# A minibinder against 3-oxoacyl-[acyl-carrier protein] reductase

This site on 3-oxoacyl-[acyl-carrier protein] reductase asks a binder to satisfy two kinds of surface at once. Glycine-rich loops and polar side chains need hydrogen-bond partners, while neighbouring methionines, phenylalanines and aliphatic residues offer nonpolar surface to cover. All structures and binding effects described here are computed, not measured.

Target sequence: MKLRGKVAVITGGNSGIGFGIAKEFKEQGAKGVIHGRNQAKLDRSQNALGKDFIGIKGNVTKLTDLESLFKQASDKFGEIDILVVSAGGGVGEGSLTPLEQMTENTFDQMTDLNYKSAYFTVQKSLPYLNDGASIIFITSITSQMGAPGFSLYCAAKAAVGSLVRSFSSELVSRGIRVNAISPGIVDTQALSTVGVPDEMIPNIQNMFIEKTPLNRMGQPSEIGKVATFLASNDSSFVLGEEINVDGGFMGVKQ

Starting binder: SEEIEMRIIILYLIAQDNAEIGIDLDSEDSKQLRVLFFEALAEYFEEKGNEEKAEVFRKLVEDILS

Computed backbone of the complex, before any changes:
Amino acid sequence: MKLRGKVAVITGGNSGIGFGIAKEFKEQGAKGVIHGRNQAKLDRSQNALGKDFIGIKGNVTKLTDLESLFKQASDKFGEIDILVVSAGGGVGEGSLTPLEQMTENTFDQMTDLNYKSAYFTVQKSLPYLNDGASIIFITSITSQMGAPGFSLYCAAKAAVGSLVRSFSSELVSRGIRVNAISPGIVDTQALSTVGVPDEMIPNIQNMFIEKTPLNRMGQPSEIGKVATFLASNDSSFVLGEEINVDGGFMGVKQ
Amino acid sequence: SEEIEMRIIILYLIAQDNAEIGIDLDSEDSKQLRVLFFEALAEYFEEKGNEEKAEVFRKLVEDILS
Repeated sequence: MKLRGKVAVITGGNSGIGFGIAKEFKEQGAKGVIHGRNQAKLDRSQNALGKDFIGIKGNVTKLTDLESLFKQASDKFGEIDILVVSAGGGVGEGSLTPLEQMTENTFDQMTDLNYKSAYFTVQKSLPYLNDGASIIFITSITSQMGAPGFSLYCAAKAAVGSLVRSFSSELVSRGIRVNAISPGIVDTQALSTVGVPDEMIPNIQNMFIEKTPLNRMGQPSEIGKVATFLASNDSSFVLGEEINVDGGFMGVKQ
Repeated sequence: SEEIEMRIIILYLIAQDNAEIGIDLDSEDSKQLRVLFFEALAEYFEEKGNEEKAEVFRKLVEDILS
């Protein structure tokens, strides 16, 4: 077990990739916390993970919620060995807003959720992290691309990727390693969560599969295994890196 | 078109993030994302000449906005 006795905190662990990471960490002997905004989803995920994991409800855009998260985690489990920073998303009109139509309010909402929250999640964790801890950002293949209407989301994911290097520089004296995973198209509950009819899901998945050189979607467990590597001593010489886990989406020509 | 396919992919990746933080389907943030996603899917199937599937997603948009 690569993570035996390690304490992990995972923001955005309600479902999908964050839950897949928590599950792999549990299988490797870790314990800790999943965090998100929806109590019912946290309860389901916590029940599936068992008694070594707890769910803590909170909103990463609220600094007091971040402070409470790390205090509760530390009170329950002691000092933290692994931090996974996965929370992000779209708010209001911010999911797709052309440059000429961008408003200050939409700009602030999107950057608060996708950039500022990641920054302060790490900052608020620092009093509770063990020396030698591993911090893992979950970015996105969008950090390396641009598309009309997506400037804020793409820029925020790239900015989080940049923090990996700066925070590594500041925290290496404590032996803390900071890295990122950039996932591609992963098979999660996102299609059913947004309300795509079940009978239409295969048609949409076929388009995703065509865009992915490995000719399939990734699984949350495949992200979780790379996160386990970055959380363990197996990656002791990996620092300040962003690893694409995307089935070749970004870098492999077909 | 390649542009509409990329729009669908990026909206899917954003939806994946929202689901992970536990956004409810009836929230204002989720409502607008779903409209954008279904509009893009309707356009995709229309470009492919599949009017029946395009109409499924147009109806979903109408239901959300009603």

The binder has 66 residues in three helices, with helix 1 supplying much of the interface. Every substitution is in the binder, and each design is built from, and compared with, the best design so far.

## p.Arg7Leu + p.Ile9Glu + p.Leu60Gln

Predicted binding is unchanged. In helix 1, Leu7 keeps target Phe150 but loses Leu96, and Glu9, despite its charge, stays against target Ile185, Phe208 and Phe249. In helix 3, Gln60 trades contact with target Pro197 for a backbone hydrogen bond to Gly195.

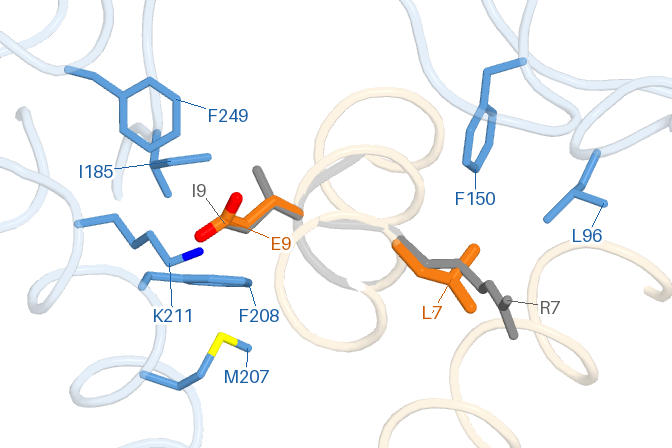
The p.Ile9Glu and p.Arg7Leu sites, with old side chains gray, new ones orange and target residues, including Phe150, Ile185 and Phe208, blue. The close-ups each come from a single predicted structure, whose polar contacts are dashed; only those that persist from model to model count as bonds in the text.

## p.Glu20Asp + p.Arg34Lys + p.Phe37Tyr

This design ranks lower. At the end of helix 1, Glu20 hydrogen-bonds to target Asn14, Ile17 and Ser86; the shorter Asp20 loses these bonds and lies against Arg37. Lys34 and Tyr37 keep their helix 2 contacts, so position 20 is a plausible but unproven cause.

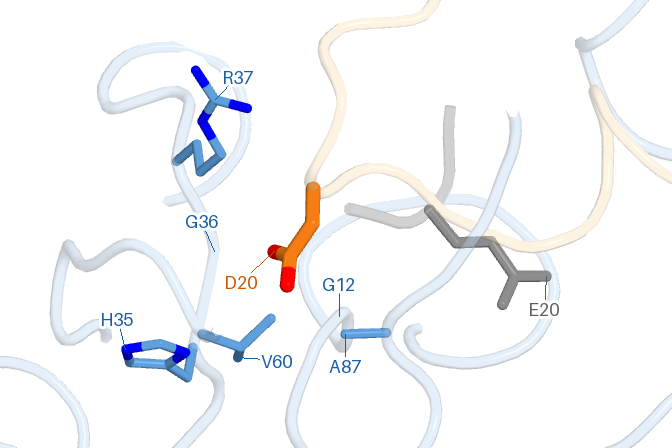
The p.Glu20Asp site near target Gly12 and Arg37, with the old binder overlaid on the new pose.

## p.Leu11Val + p.Gln16Thr + p.Asp17Trp

The prediction stays level. Trp17 gives up aspartate's hydrogen bond to target Tyr153 and salt bridge to Lys157, but spreads across Ser86, Ala87, Gly88 and Ile138, which may compensate. Thr16 loses the hydrogen bond to target Thr188, and Val11 still reaches Phe150.

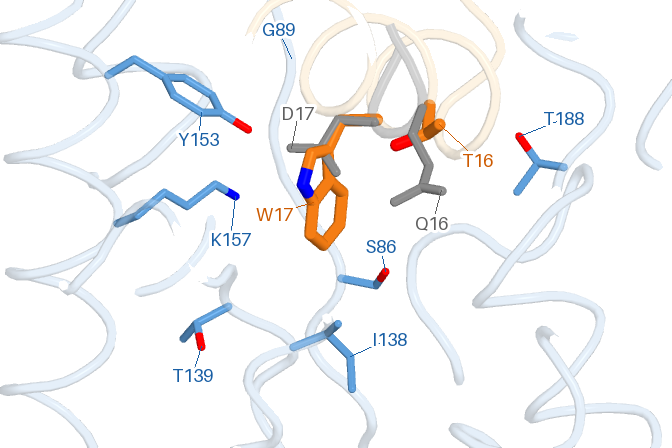
Substitutions p.Asp17Trp and p.Gln16Thr, with target Tyr153, Lys157 and Thr188.

## p.Glu20Arg + p.Tyr44His

Reversing a charge leaves predicted binding unchanged here. Arg20 retains hydrogen bonds to target Asn14 and Ser86, although it approaches the positive Lys157. A negative charge therefore seems dispensable at this position. His44 rests against target Met207 as tyrosine does.

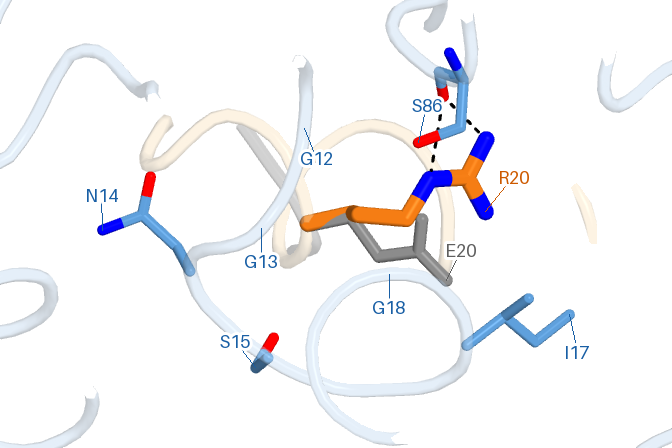
Substitution p.Glu20Arg beside target Asn14, Ile17 and Ser86.

## p.Ile9Phe + p.Gln32Asn

This pair ranks about the same. Phe9 extends isoleucine's nonpolar contacts to target Ile141 and Met145 while leaving Lys211. Asn32 swaps contact with target Gly92 and Glu93 for a hydrogen bond to the Gly92 backbone.

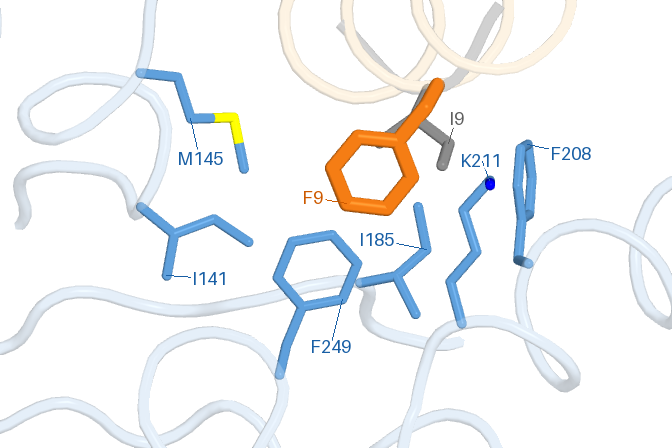
Substitution p.Ile9Phe among target Ile141, Met145, Phe208 and Phe249.

## p.Ile8Thr + p.Asp17Asn

Again, predicted binding holds steady. Neutral Asn17 cannot form the salt bridge, but hydrogen-bonds to target Tyr153, Lys157 and the backbone of Ala87 and Gly89, perhaps making up for it. The smaller Thr8 keeps target Met207 and loses Phe208.

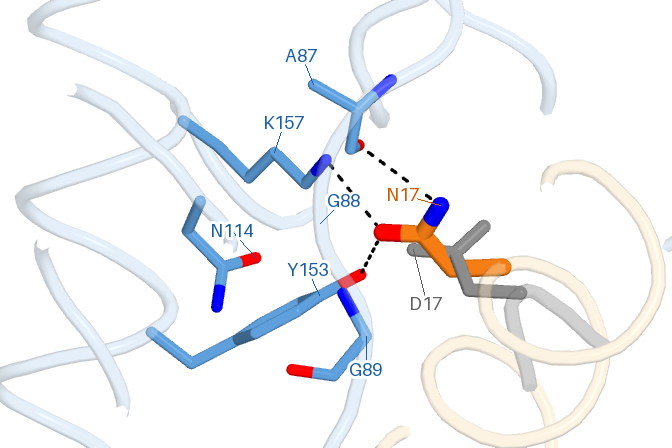
Substitution p.Asp17Asn with target Ala87, Gly89, Tyr153 and Lys157.

## p.Asp24Glu + p.Phe38Leu

The ranking does not shift. Glu24, in the loop after helix 1, preserves the hydrogen bond to target Asn38. Leu38 only grazes target Val194, Gly195 and Val196, which phenylalanine covers, suggesting that this contact is not decisive.

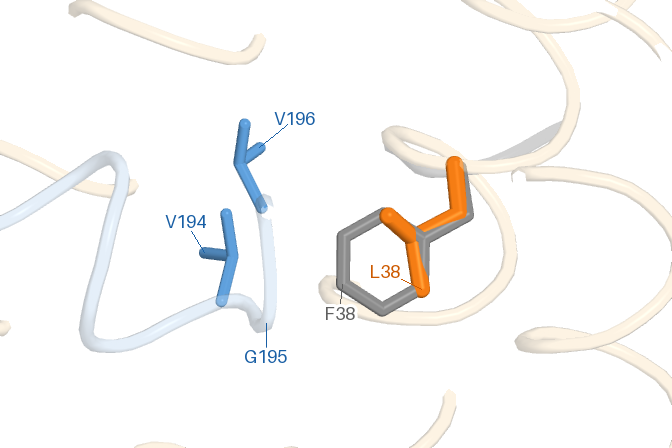
Substitution p.Phe38Leu opposite target Val194, Gly195 and Val196.

## p.Glu5Arg + p.Ile10Thr + p.Leu41Phe

These substitutions are predicted to impair binding. Arg5 exchanges a salt bridge with target Lys211 for one with Glu210, but sits near Lys211's like charge. Small, polar Thr10 loses target Thr142 and Met145, keeping only Phe150. Phe41 retains target Ile204. Either repulsion or lost nonpolar cover could explain the drop.

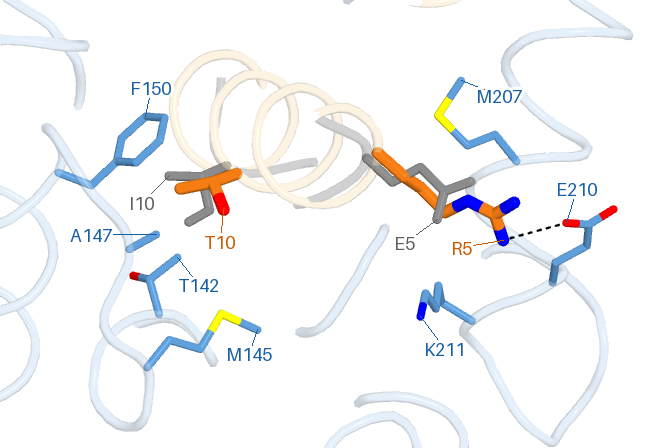
Substitutions p.Glu5Arg and p.Ile10Thr, with target Met145, Phe150, Glu210 and Lys211.

## p.Ile23Glu + p.Asp29Trp

Predicted binding is unchanged. Both original residues have little contact with the target. Glu23 now forms a salt bridge to target Arg44, and Trp29 lies against Gly90 and Val91. Hydrogen bonds lost at binder Gln16 and Glu20 may offset these additions.

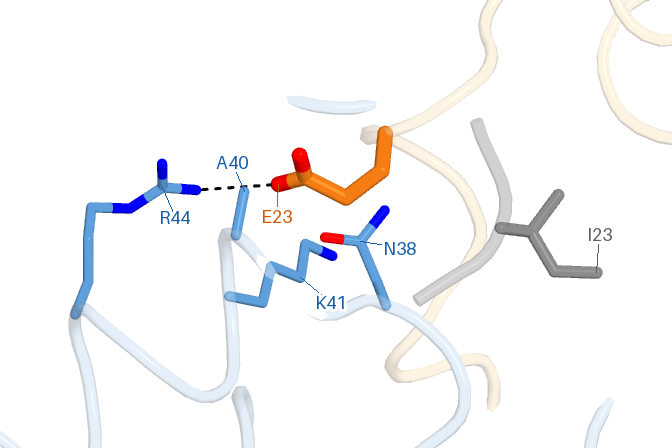
The p.Ile23Glu site near target Lys41 and Arg44, with the old binder overlaid on the new pose.

## p.Ile10Leu + p.Asp24Ser

This design ties in the prediction. Leu10 loses target Met145 but, unlike threonine, keeps Thr142 alongside Phe150, consistent with a preference for nonpolar bulk. Ser24 maintains the hydrogen bond to target Asn38 without a charge.

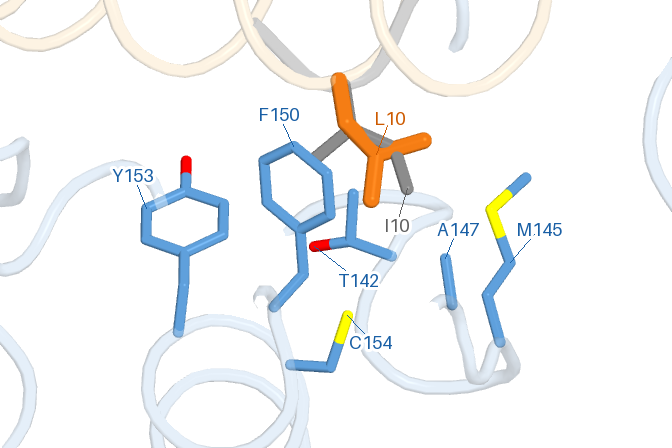
Substitution p.Ile10Leu near target Thr142, Met145 and Phe150.

## p.Leu13Gln + p.Glu20Gly

Predicted binding is improved, and both substitutions are carried forward into the new best design so far. Gln13 replaces a nonpolar contact with target Ile141 by a hydrogen bond to Ser140. Gly20 gives up the bonds to target Ile17 and Ser86, but pairs backbone to backbone with Gly13 as well as Asn14.

Glycine may let helix 1 settle against this loop, whose Asn14 bond survives with glutamate and arginine but not in the aspartate design. Neither substitution is tested alone, so the credit cannot be divided.

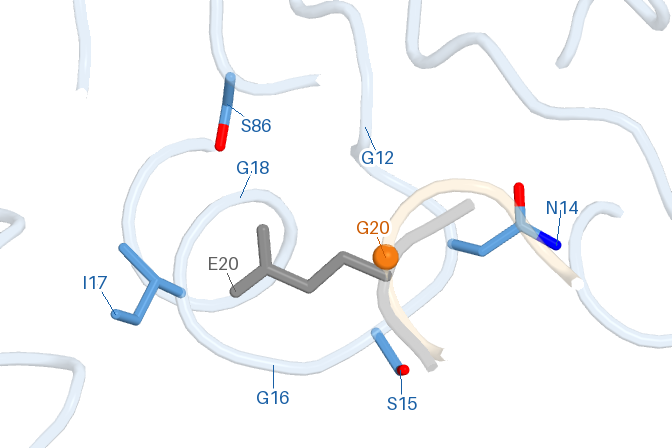
Substitution p.Glu20Gly beside target Gly12, Asn14 and Ser86.

## p.Ile8Val + p.Arg34Val + p.Phe57Pro

The combination comes out behind in the prediction. Val8 keeps target Met207 and Phe208, whereas Val34 loses arginine's hydrogen bond to the Val194 backbone. Pro57 loses target Val196 and, lacking a backbone NH, may distort helix 3. The bond from binder Gln13 to target Ser140 also disappears.

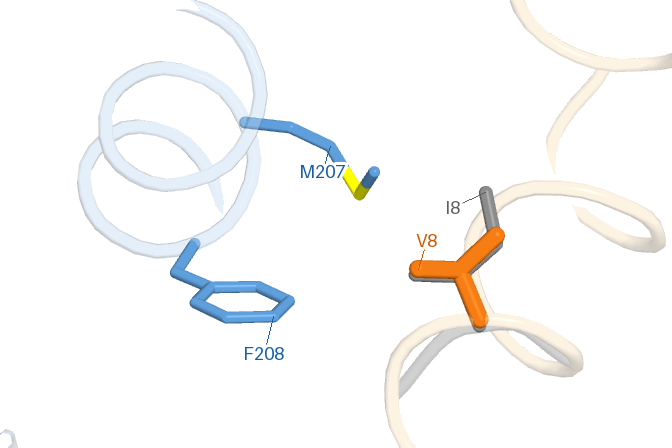
Substitution p.Ile8Val against target Met207 and Phe208.

## p.Asp17Leu + p.Ile21Phe + p.Leu25Val

Predicted binding is reduced. Leu17 loses the polar bonds to target Tyr153 and Lys157 without gaining asparagine's hydrogen bonds or tryptophan's broad contact. Phe21 reaches target Val60 but loses the backbone bond to Arg37. Both losses could matter, while Val25 sits more firmly against target Thr193 and Val194.

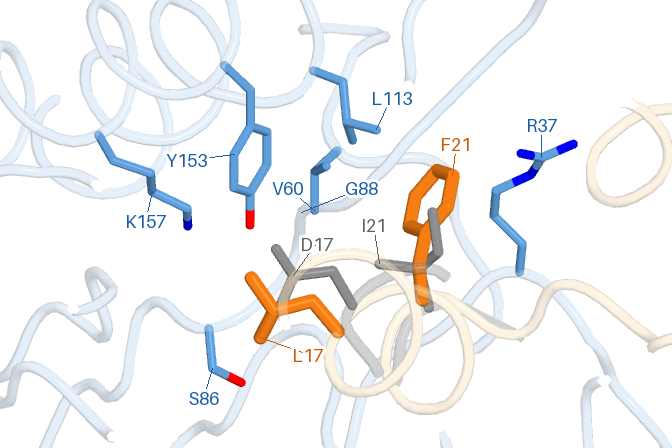
Substitutions p.Ile21Phe and p.Asp17Leu, with target Arg37, Val60, Tyr153 and Lys157.

## p.Phe37Leu + p.Lys53Phe + p.Phe57Leu

This design ranks higher and becomes the best design so far, keeping all three substitutions. Phe53 trades lysine's hydrogen bond to target Asn203 for contact with Glu199, while staying on Met200. Leu57 keeps target Met200 but loses Val196, and Leu37 only brushes Leu191, Val194 and Val196, which phenylalanine contacts firmly.

Meanwhile, binder Leu41 gains target Val196 and binder Phe45 gains Ile204. The smaller leucines may let helices 2 and 3 reseat on this nonpolar surface, although no single substitution can be credited.

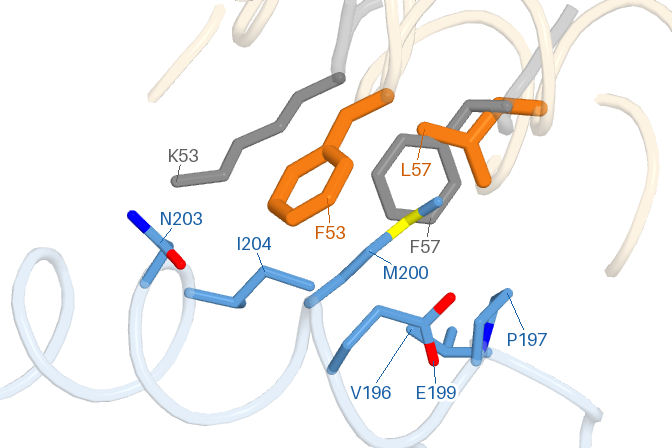
Substitutions p.Lys53Phe and p.Phe57Leu, with target Val196, Glu199, Met200 and Asn203.

## p.Leu11Tyr + p.Phe45Lys

The pair falls far behind in the prediction. Lys45 hydrogen-bonds to target Asn203 but abandons phenylalanine's cover of Met200 and Ile204, probably a poor exchange on a nonpolar patch. Tyr11 adds target Leu96 to its Phe150 contact, yet its bulk could also contribute, since binder Leu36 loses nearby target Ser95.

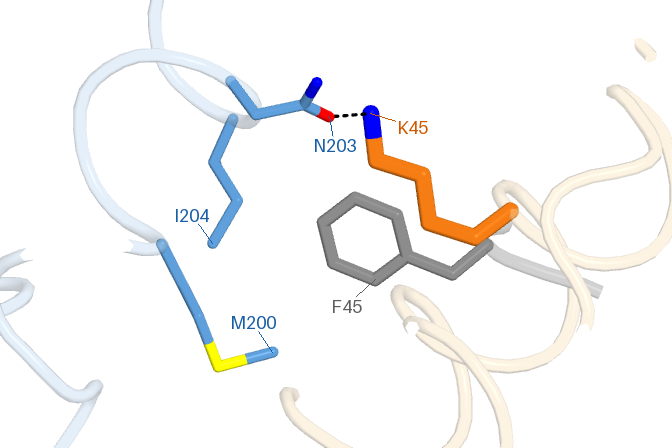
Substitution p.Phe45Lys facing target Met200, Asn203 and Ile204.

## p.Ala19Thr + p.Ile21Leu + p.Leu33Val

Predicted binding stays about where it is. Thr19 adds a hydrogen bond to target Ser15 and contacts with Ala190 and Thr193. Leu21, unlike phenylalanine, preserves the backbone bond to target Arg37, and Val33 meets Gly90. The contacts do not explain why these additions bring no gain.

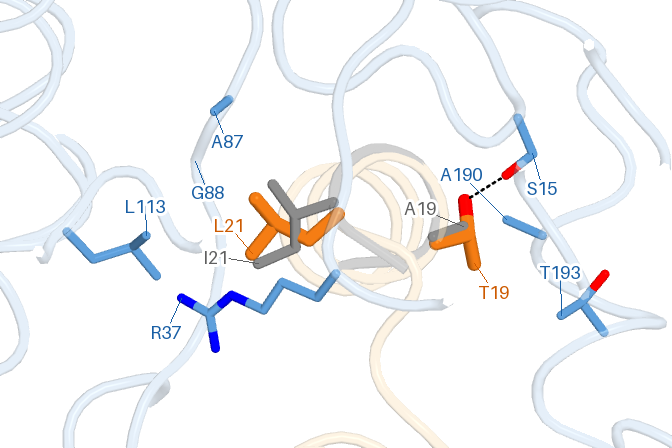
Substitutions p.Ile21Leu and p.Ala19Thr, with target Ser15, Arg37, Leu113 and Thr193.

## p.Gln16Ser + p.Leu25Gln

The prediction shows no clear change. Ser16 adds a hydrogen bond to target Thr188, which glutamine only touches in the best design so far, and Gln25 shifts from target Val194 to Thr193. Both positions appear permissive.

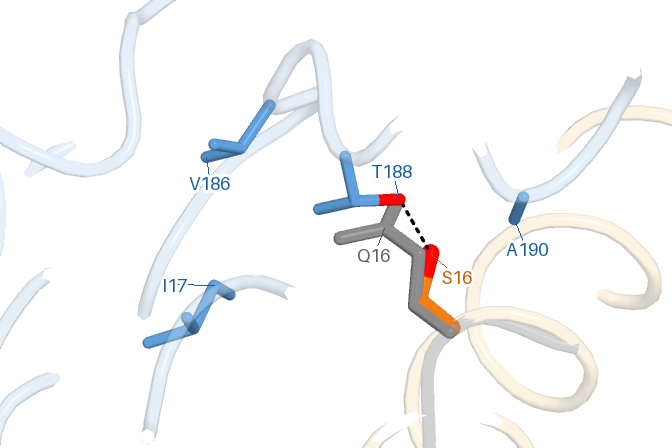
Substitution p.Gln16Ser near target Ile17 and Thr188.

## The resulting binder

The best design overall carries p.Leu13Gln + p.Glu20Gly + p.Phe37Leu + p.Lys53Phe + p.Phe57Leu. It ranks far higher than the starting binder, and its interface is predicted with confidence.

Final sequence: SEEIEMRIIILYQIAQDNAGIGIDLDSEDSKQLRVLLFEALAEYFEEKGNEEFAEVLRKLVEDILS

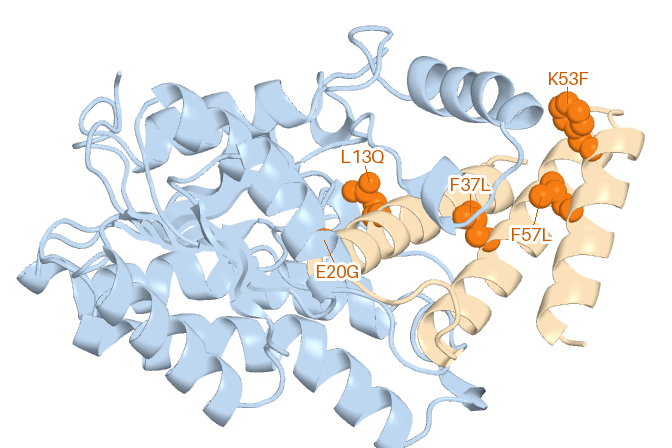
The final complex, with the target pale blue, the binder pale orange and side chains that differ from the start as orange spheres.

## What this target wants from a binder

The predictions favor a helix 1 that is largely nonpolar early and more polar toward its end. Binder Ile8, Ile9, Ile10 and Ile14 cover target Met207, Phe208, Phe249 and Phe150, although positions 8 and 9 tolerate polar replacements. Binder Tyr12, never varied, combines nonpolar contact with hydrogen bonds to target Val186 and Thr188.

Further along, the favored combination is Gln13, bonding to target Ser140, with Gly20 against the glycine-rich loop. Binder position 17 suits aspartate or asparagine facing target Tyr153 and Lys157, with tryptophan also tolerated. Isoleucine or leucine at 21 preserves backbone pairing with target Arg37.

On helices 2 and 3, the predictions favor nonpolar cover for target Val196, Met200 and Ile204, supplied by binder Leu41, Phe45, Phe53 and Leu57, with Leu37 alongside. Extra peripheral contacts bring no evident predicted benefit.

The strongest warning is against binder Lys45 together with Tyr11. Other choices to treat cautiously are Arg5 near target Lys211, and binder Thr10, Leu17, Asp20, Phe21 and Pro57. Each appears in a lower-ranking design, though always alongside other substitutions.